An isoleucine on a loop of interleukin-27 subunit beta was the landmark of this binding site, with side chains from the second and third helices of a 92-residue minibinder gathered around it. The binder's fourth helix lay across neighbouring loops bearing both aromatic and polar residues. Every structure and binding outcome described here came from computation, and none was measured.

Target sequence: MSQRFLLSLALWASCSHGNAGTAALSQSRVRCRASRYPVAVDCSWTPLRAPNATSFIATYRLGVAAQQQSLPCLQPTPQATQCTIPDVHLFSTVPYVLNVTAVHPGGASSSLLAFVAERIIKPDPPERVRLRAAGQQLQVLWHPPASWPFPDIFSLKYRVRYRRHGASHFRQVGPIEATTFTLRTTKPHAKYCVQVSAQDLTDYGKPSDWSLPGQAEALKRD

Starting binder: GFEKNLKEFKEKHEKMVERLLEKAKEKGLDEDDVYEIADKFYNRFVKQAESAKSEEEQDEFFKIAKNENFQNSLFMYILRLVEMKYAKKKAQ

Predicted starting complex, target first:
């Protein structure tokens, strides 16, 4: 009785092997961003239910209908779940097509992503958000995302949202190009939650996620 | 060195400005905005190249700047800024 069940499971597994190449068994969520504007596109994926020893082959081409040779999306290792498209044609209007093929002992499967490079421009959030109190003013300071290679050439604009501790709603200001903002406070030593978002000045793509919150530094007043 | 790289970048920049002026005429944009914005980008580039911490970093920066895809990205970026400035002027 139990040996016949084991044989039936083995035969079922053999029949299921023919399905190992289906999209349902190998779904990977592939995402690409141009967060190093304008030099590269970075892509990553989450390998859902990937067996141990899974490796990936990432390739891309420019154009959906073209019979162009695929080029490697540069991976640091075969097991990496990320790759980089160098020397990118931003503003080409022709979509890129990325193919990520997962390879494991049970088979192989592919995921495709098509994107237009200028539409996936999205900076990383601003960094080192700090609050400095001076009298009835609160100065907010931050840095551009380190991943954005030329912030002095390819400018970012910023939005700031803030609320006092215990408040239910954020207030928002911007866009501004400076990396500082000053607000007038009504209560000295009040604690604030402040976050900053970056966006390409020319409005390509999407704004960054909000930064990690900055916290007010309490400064002594005479 | 730096002076040869800068001369080559300047030549590419001047050709890009000529292309921008042609596009601005086609689109009815303000040519003075092209000069103003392109000059800002040139000056920002020179300042960043001069602030490089080593000859190797500076050479890599110029290698990126001379790349055709980078130059095309810069052209489109400047043209977009000129278009946005024109749209602001019309809305006023």
């Amino acid at each position: 009785m139990s040996q016949r069940f084991l044989l039936s499971l083995a035969l079922w597994a053999s029949c299921s092997h023919g399905n190992a190449g289906t999209a349902a068994l190998s779904q990977s969520r592939v995402r690409c961003r141009a967060s190093r504007y304008p030099v590269a596109v970075d892509c990553s994926w989450t390998p859902l239910r990937a067996p141990n020893a899974t490796s990936f082959i990432a390739t891309y081409r420019l154009g959906v209908a073209a019979q162009q040779q695929s080029l490697p999306c540069l991976q640091p290792t075969p097991q990496a779940t990320q790759c980089t498209i160098p020397d990118v044609h931003l503003f080409s209007t022709v979509p890129y097509v990325l193919n990520v093929t997962a390879v494991h002992p049970g088979g192989a499967s592919s995921s495709l992503l098509a994107f237009v490079a200028e539409r996936i421009i999205k900076p990383d959030p601003p960094e080192r958000v700090r609050l400095r109190a001076a009298g009835q003013q609160l100065q907010v300071l931050w840095h551009p995302p380190a991943s954005w290679p030329f912030p002095d050439i390819f400018s970012l604009k910023y939005r700031v949202r803030y609320r006092r501790h215990g408040a239910s709603h954020f207030r928002q200001v911007g866009p501004i190009e400076a990396t500082t903002f000053t607000l007038r406070t009504t209560k000295p030593h009040a604690k604030y939650c402040v976050q900053v978002s970056a966006q390409d000045l020319t409005d390509y793509g999407k704004p960054s996620d909000w930064s990690l919150p900055g916290q007010a530094e309490a400064l002594k007043r005479d | 060195g730096f002076e040869k790289n800068l001369k080559e970048f300047k030549e590419k920049h001047e050709k890009m400005v000529e292309r921008l002026l042609e596009k601005a005429k086609e689109k009815g944009l303000d040519e003075d905005d092209v000069y103003e914005i392109a000059d800002k980008f040139y000056n920002r580039f020179v300042k960043q190249a001069e602030s490089a911490k080593s000859e190797e970093e500076q050479d890599e920066f110029f290698k990126i700047a001379k790349n055709e895809n980078f130059q095309n990205s810069l052209f489109m970026y400047i043209l977009r800024l000129v278009e946005m400035k024109y749209a602001k002027k019309k809305a006023q």

Each substitution was made in the best binder so far, called the incumbent, and judged against it.

## Trial 1: N69Q

The predicted verdict on N69Q was reduced binding. On helix 4, the asparagine had hydrogen-bonded to target H89 and D87, including the D87 backbone. Glutamine kept the H89 bond but only rested against D87, suggesting that its extra methylene put the amide out of register. The starting design stayed.

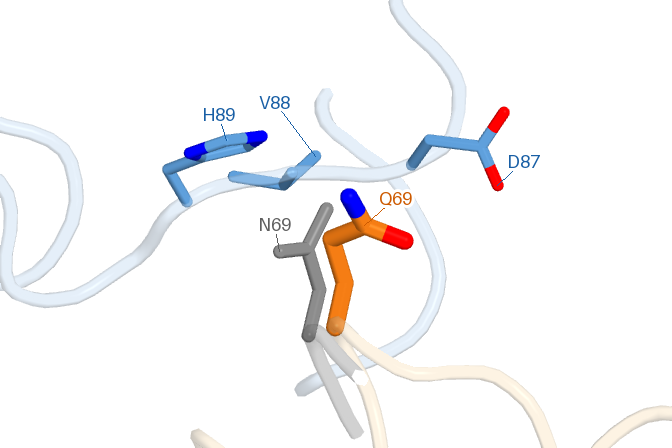
N69Q beside target D87, V88 and H89, with the old side chain gray, the new one orange and target residues blue. Throughout, dashed lines are the polar contacts of just the one model drawn; the text goes by what most predictions agree on, which may be fewer bonds.

## Trial 2: F45V

The F45V variant showed greatly improved binding in the prediction and became the incumbent. Valine on helix 2 touched target I153, as phenylalanine had. Meanwhile, binder R44 gained a hydrogen bond to the I153 backbone, and binder Q48 came into contact with I153. Removing the bulky ring probably let these neighbours settle against the loop.

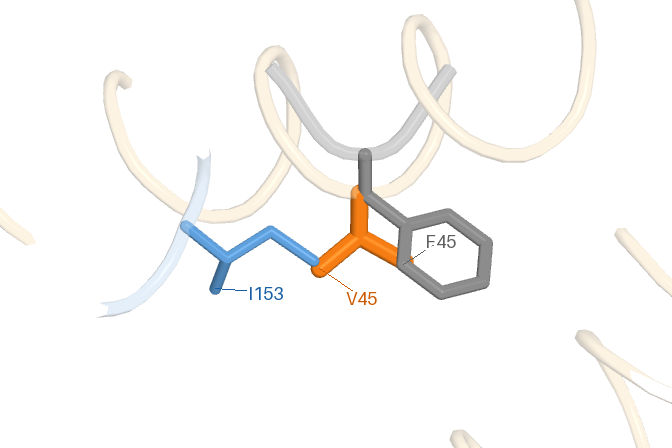
F45V beside target I153.

## Trial 3: M76I

Per the model, M76I moved binding neither clearly up nor down. Isoleucine on helix 4 preserved methionine's hydrophobic contact with target F91 and also reached target Y204. The added contact brought no evident benefit, so M76 stayed.

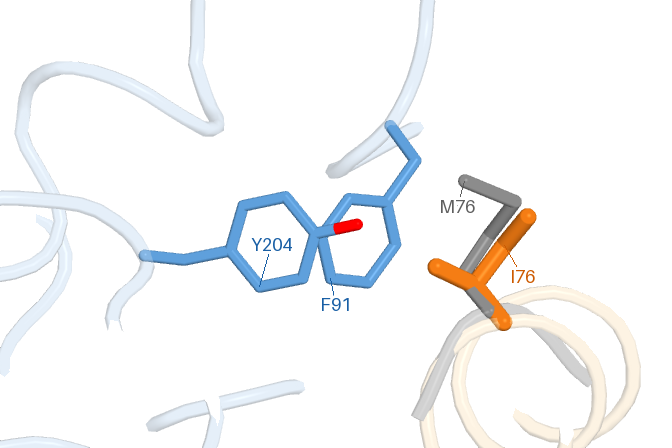
M76I with target F91 and Y204.

## Trial 4: L74Y

Judged against the incumbent, the L74Y variant's predicted hold was looser. Leucine on helix 4 had leaned on target F154, whereas tyrosine met I153 instead. Binder R44 lost contact with I153, and binder N69 lost a hydrogen bond to target D87. The larger ring may have displaced the binder, and L74 was kept.

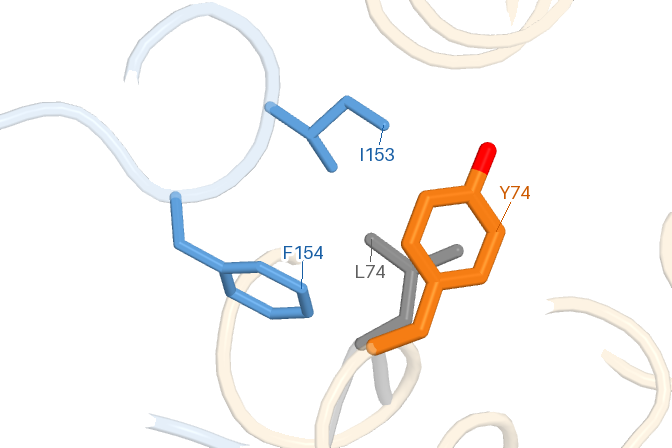
L74Y near target I153 and F154.

## Trial 5: R80L

With R80L, the complex was expected to be far less stable. Leucine on helix 4 still lay against target T202 and Y204 but could not supply arginine's hydrogen bond to the T202 backbone. Binder R44 and N69 also lost hydrogen bonds, and a new one between binder Y77 and target D200 apparently did not compensate. R80 stayed.

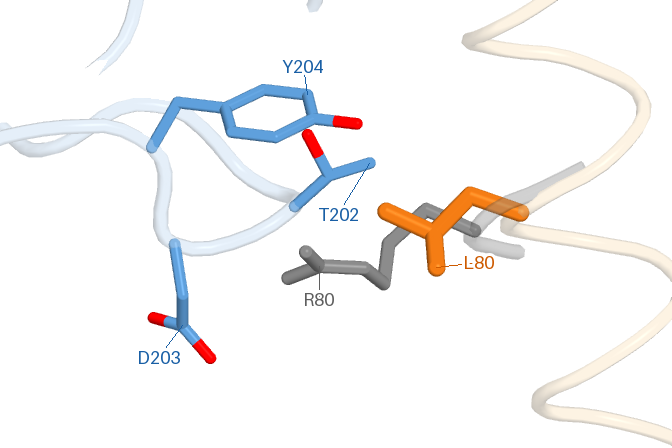
R80L with target T202, D203 and Y204.

## Trial 6: F70L

The computed verdict on F70L was sharply reduced binding. The phenylalanine on helix 4 had bridged target P38, F150 and F154, while leucine reached only P38. Binder R44 and Q48 also came away from target I153, although new contacts formed elsewhere. Leucine seemed too small to span this aromatic patch, and F70 was retained.

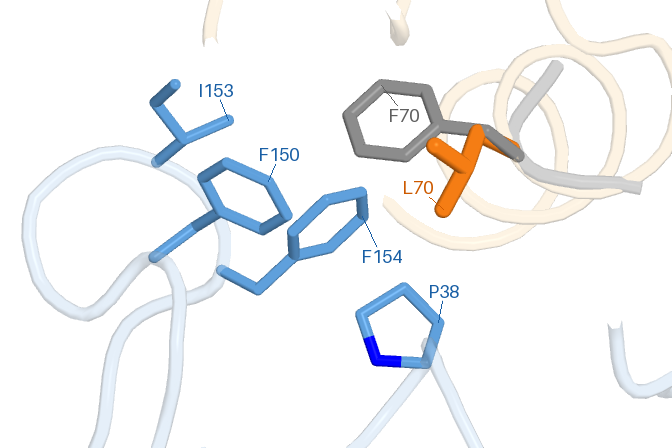
F70L among target P38, F150, I153 and F154.

## Trial 7: R80Y

The R80Y variant showed reduced predicted binding and was set aside. Tyrosine hydrogen-bonded to target D203 but gave up the bond to the T202 backbone and the contact with Y204, while other helix 4 contacts shifted. The replacement bond may explain why it cost less than leucine.

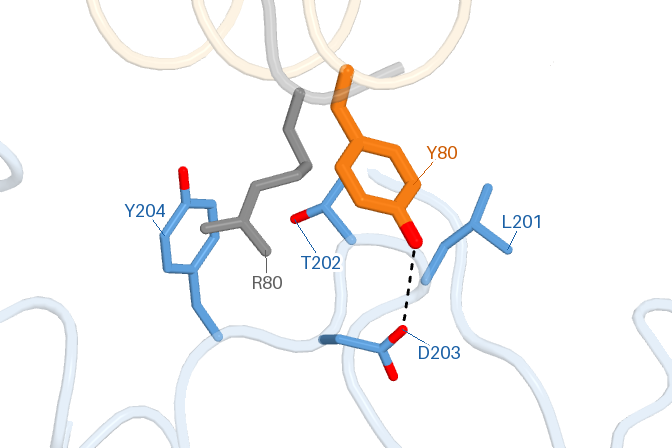
R80Y beside target L201, T202, D203 and Y204.

## Trial 8: Y77D

Per the model, binding moved steeply downward after Y77D. Tyrosine on helix 4 had nestled among target Y37, F154 and T202 and hydrogen-bonded to the S155 backbone. The variant could not be placed reliably on the target, so its contacts were unknown. A short, charged side chain plausibly suited these aromatic surroundings poorly, and Y77 stayed.

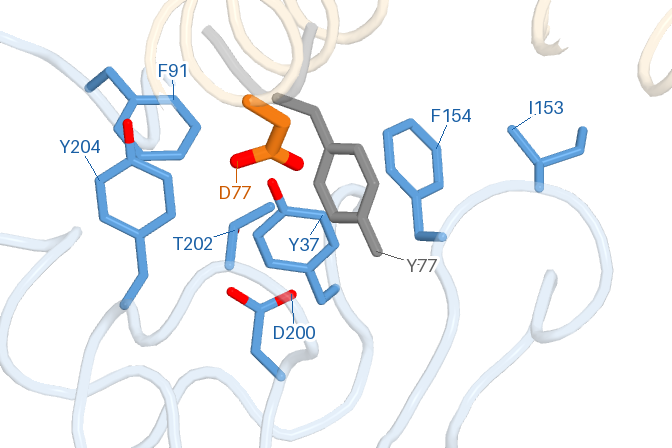
Y77D laid onto the earlier design's pose, with target residues including Y37, F154, D200 and T202.

## Trial 9: R44Y

Against the incumbent, the R44Y variant's modelled hold was much looser. Tyrosine on helix 2 touched target D152 and I153 but lacked arginine's hydrogen bond to the I153 backbone. Binder V45 and Q48 lost I153, and binder F61 lost target F150, as though the rigid ring had pushed the loop away. R44 was kept.

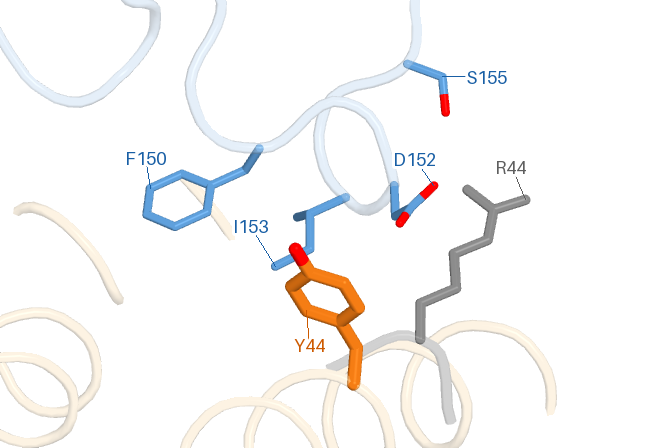
R44Y near target F150, D152, I153 and S155.

## Trial 10: M76L

Once the binder carried M76L, the complex was predicted to be far less stable. Leucine left target F91 and only grazed L90 and Y204. Binder R44 and N69 lost hydrogen bonds, and binder Y77 parted from target Y37. Because isoleucine, the same size as leucine, had been tolerated, a shape that reached F91 seemed to matter. M76 stayed.

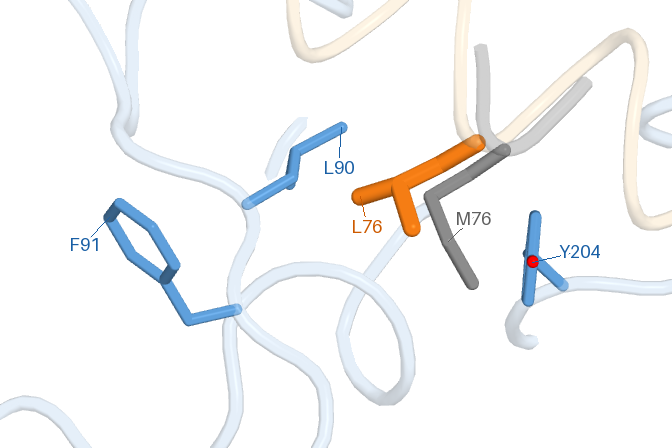
M76L with target L90, F91 and Y204.

## Trial 11: F41Q

The predicted verdict on F41Q was improved binding. Phenylalanine on helix 2 had simply rested on target I153, whereas glutamine hydrogen-bonded to its backbone. Binder R44 gave up its own bond there, and binder Y77 lost contact with target Y37. An amide probably suited the loop's exposed backbone better than a nonpolar ring did. F41Q joined F45V in the new incumbent.

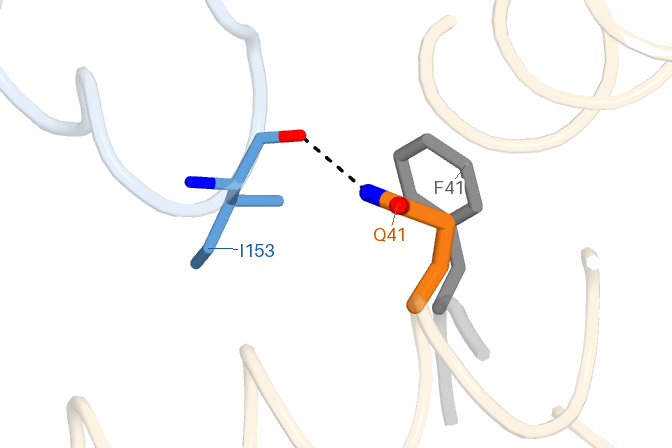
F41Q beside target I153.

## Trial 12: R80L

Made in the new incumbent, the R80L variant showed greatly reduced predicted binding. The hydrogen bond to the target T202 backbone vanished again, and binder S73 slipped off target F91. The losses elsewhere differed from those in trial 5, which pointed to the missing T202 bond as the likely common cause. R80 was retained.

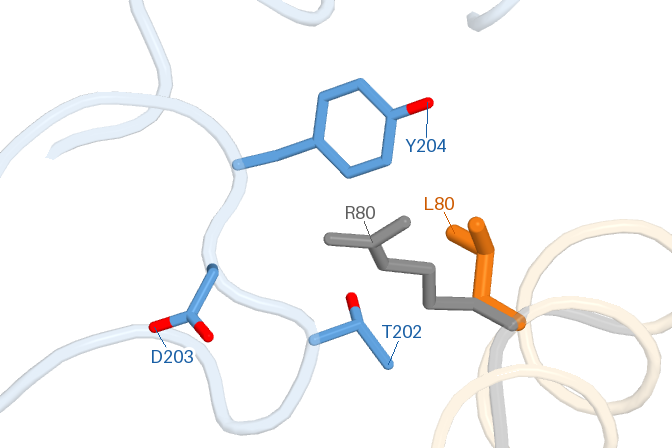
R80L alongside target T202, D203 and Y204.

## Trial 13: Y77F

Per the model, binding stayed about level after Y77F. Without the hydroxyl, the hydrogen bond to the target S155 backbone disappeared, but the ring sat against target F154, S155, L201 and T202. The ring therefore appeared to matter more than the hydroxyl. With no clear gain, Y77 stayed.

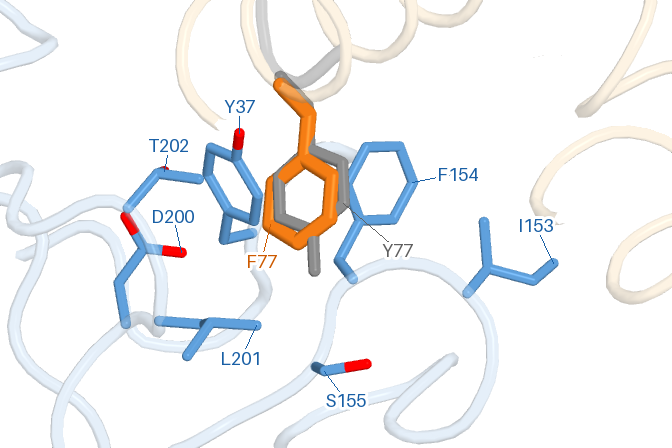
Y77F with target residues including F154, S155, L201 and T202.

## Trial 14: Y77H

Compared with the incumbent, the Y77H variant's predicted hold was neither appreciably firmer nor looser. Histidine kept contact with target F154 and T202, trading the S155 bond for hydrogen bonds to T202 and the I153 backbone. A smaller, more polar ring apparently served too, but it was not carried forward.

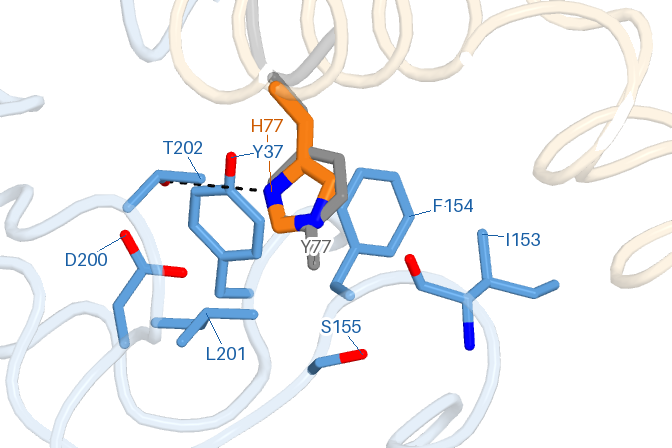
Y77H with target residues including I153, F154, S155 and T202.

## Trial 15: Q48L

With Q48L, the complex was expected to be about as stable as before. Both glutamine and leucine on helix 2 lay against target F150 and I153. Covering that surface seemed sufficient, with no reward for greater hydrophobicity, so Q48 remained.

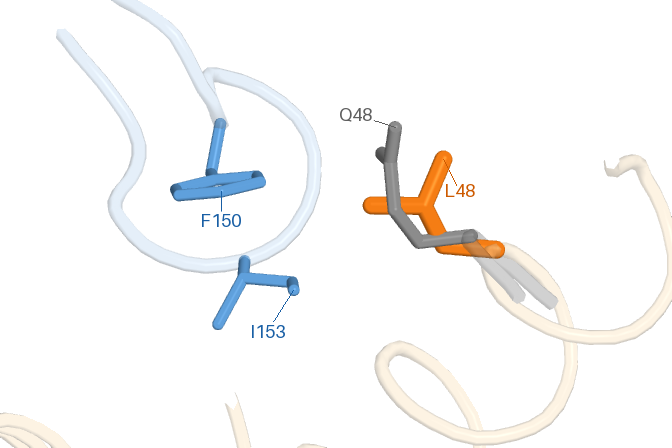
Q48L beside target F150 and I153.

## Trial 16: N69F

The computed verdict on N69F was reduced binding. Phenylalanine covered target D87, V88 and H89 but made none of asparagine's hydrogen bonds, and binder N67, in the loop before helix 4, lost its own bond to D87. As with glutamine, touching D87 appeared a poor replacement for bonding to it. N69 stayed.

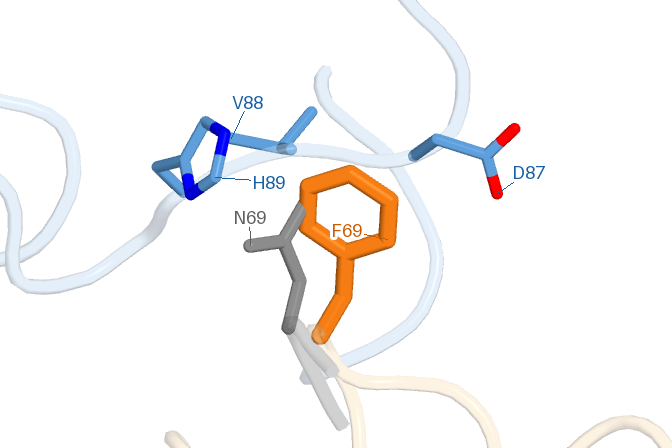
N69F with target D87, V88 and H89.

## Trial 17: R44M

The R44M variant showed essentially unchanged predicted binding and was not adopted. In this incumbent, arginine hydrogen-bonded to target S155 and the D152 backbone. Methionine lost those bonds but kept contact with D152 and I153. Perhaps a flexible chain sufficed once binder Q41 held the I153 backbone, though methionine was never tried without Q41.

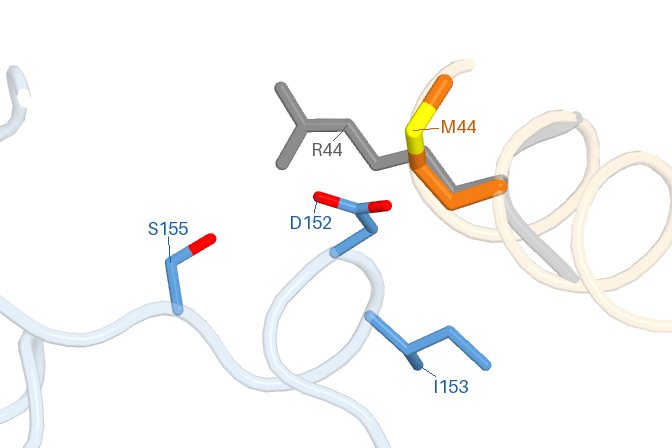
R44M near target D152, I153 and S155.

## What the target favored

The best design of the series carried F41Q and F45V, and its predicted binding was far better than the start's, with a confidently modelled interface.

Final binder: GFEKNLKEFKEKHEKMVERLLEKAKEKGLDEDDVYEIADKQYNRVVKQAESAKSEEEQDEFFKIAKNENFQNSLFMYILRLVEMKYAKKKAQ

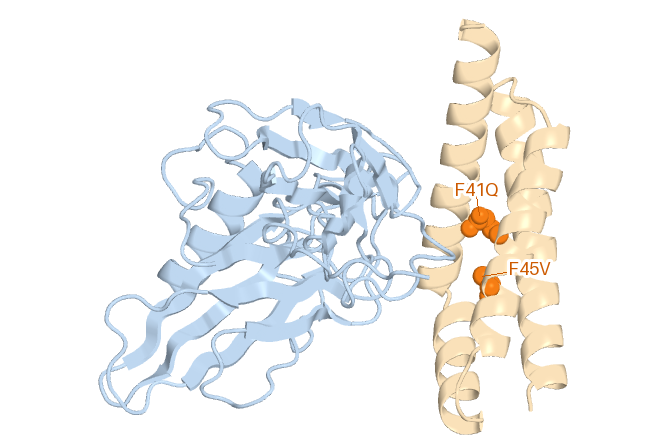
The final complex, with the target pale blue, the binder pale orange and the side chains changed by F41Q and F45V as orange spheres.

Around target I153, the predictions favored a small hydrophobic residue at binder position 45 and an amide able to bond to the target backbone at 41. Position 44 accepted flexible arginine or methionine, and 48 accepted glutamine or leucine. Aromatic rings at 41, 44 and 45 all fared worse.

On helix 4, the predictions favored rings at binder positions 70 and 77: phenylalanine spanning target P38, F150 and F154, and tyrosine, phenylalanine or histidine against F154 and T202. They preferred leucine to tyrosine at 74, and methionine or isoleucine at 76 to meet target F91. Binder N69 and R80 appeared to be the polar anchors, bonding to target D87 and H89 and to the T202 backbone, respectively. By these predictions, the changes to avoid were replacing either anchor, putting leucine at 70 or 76, and placing aspartate at 77.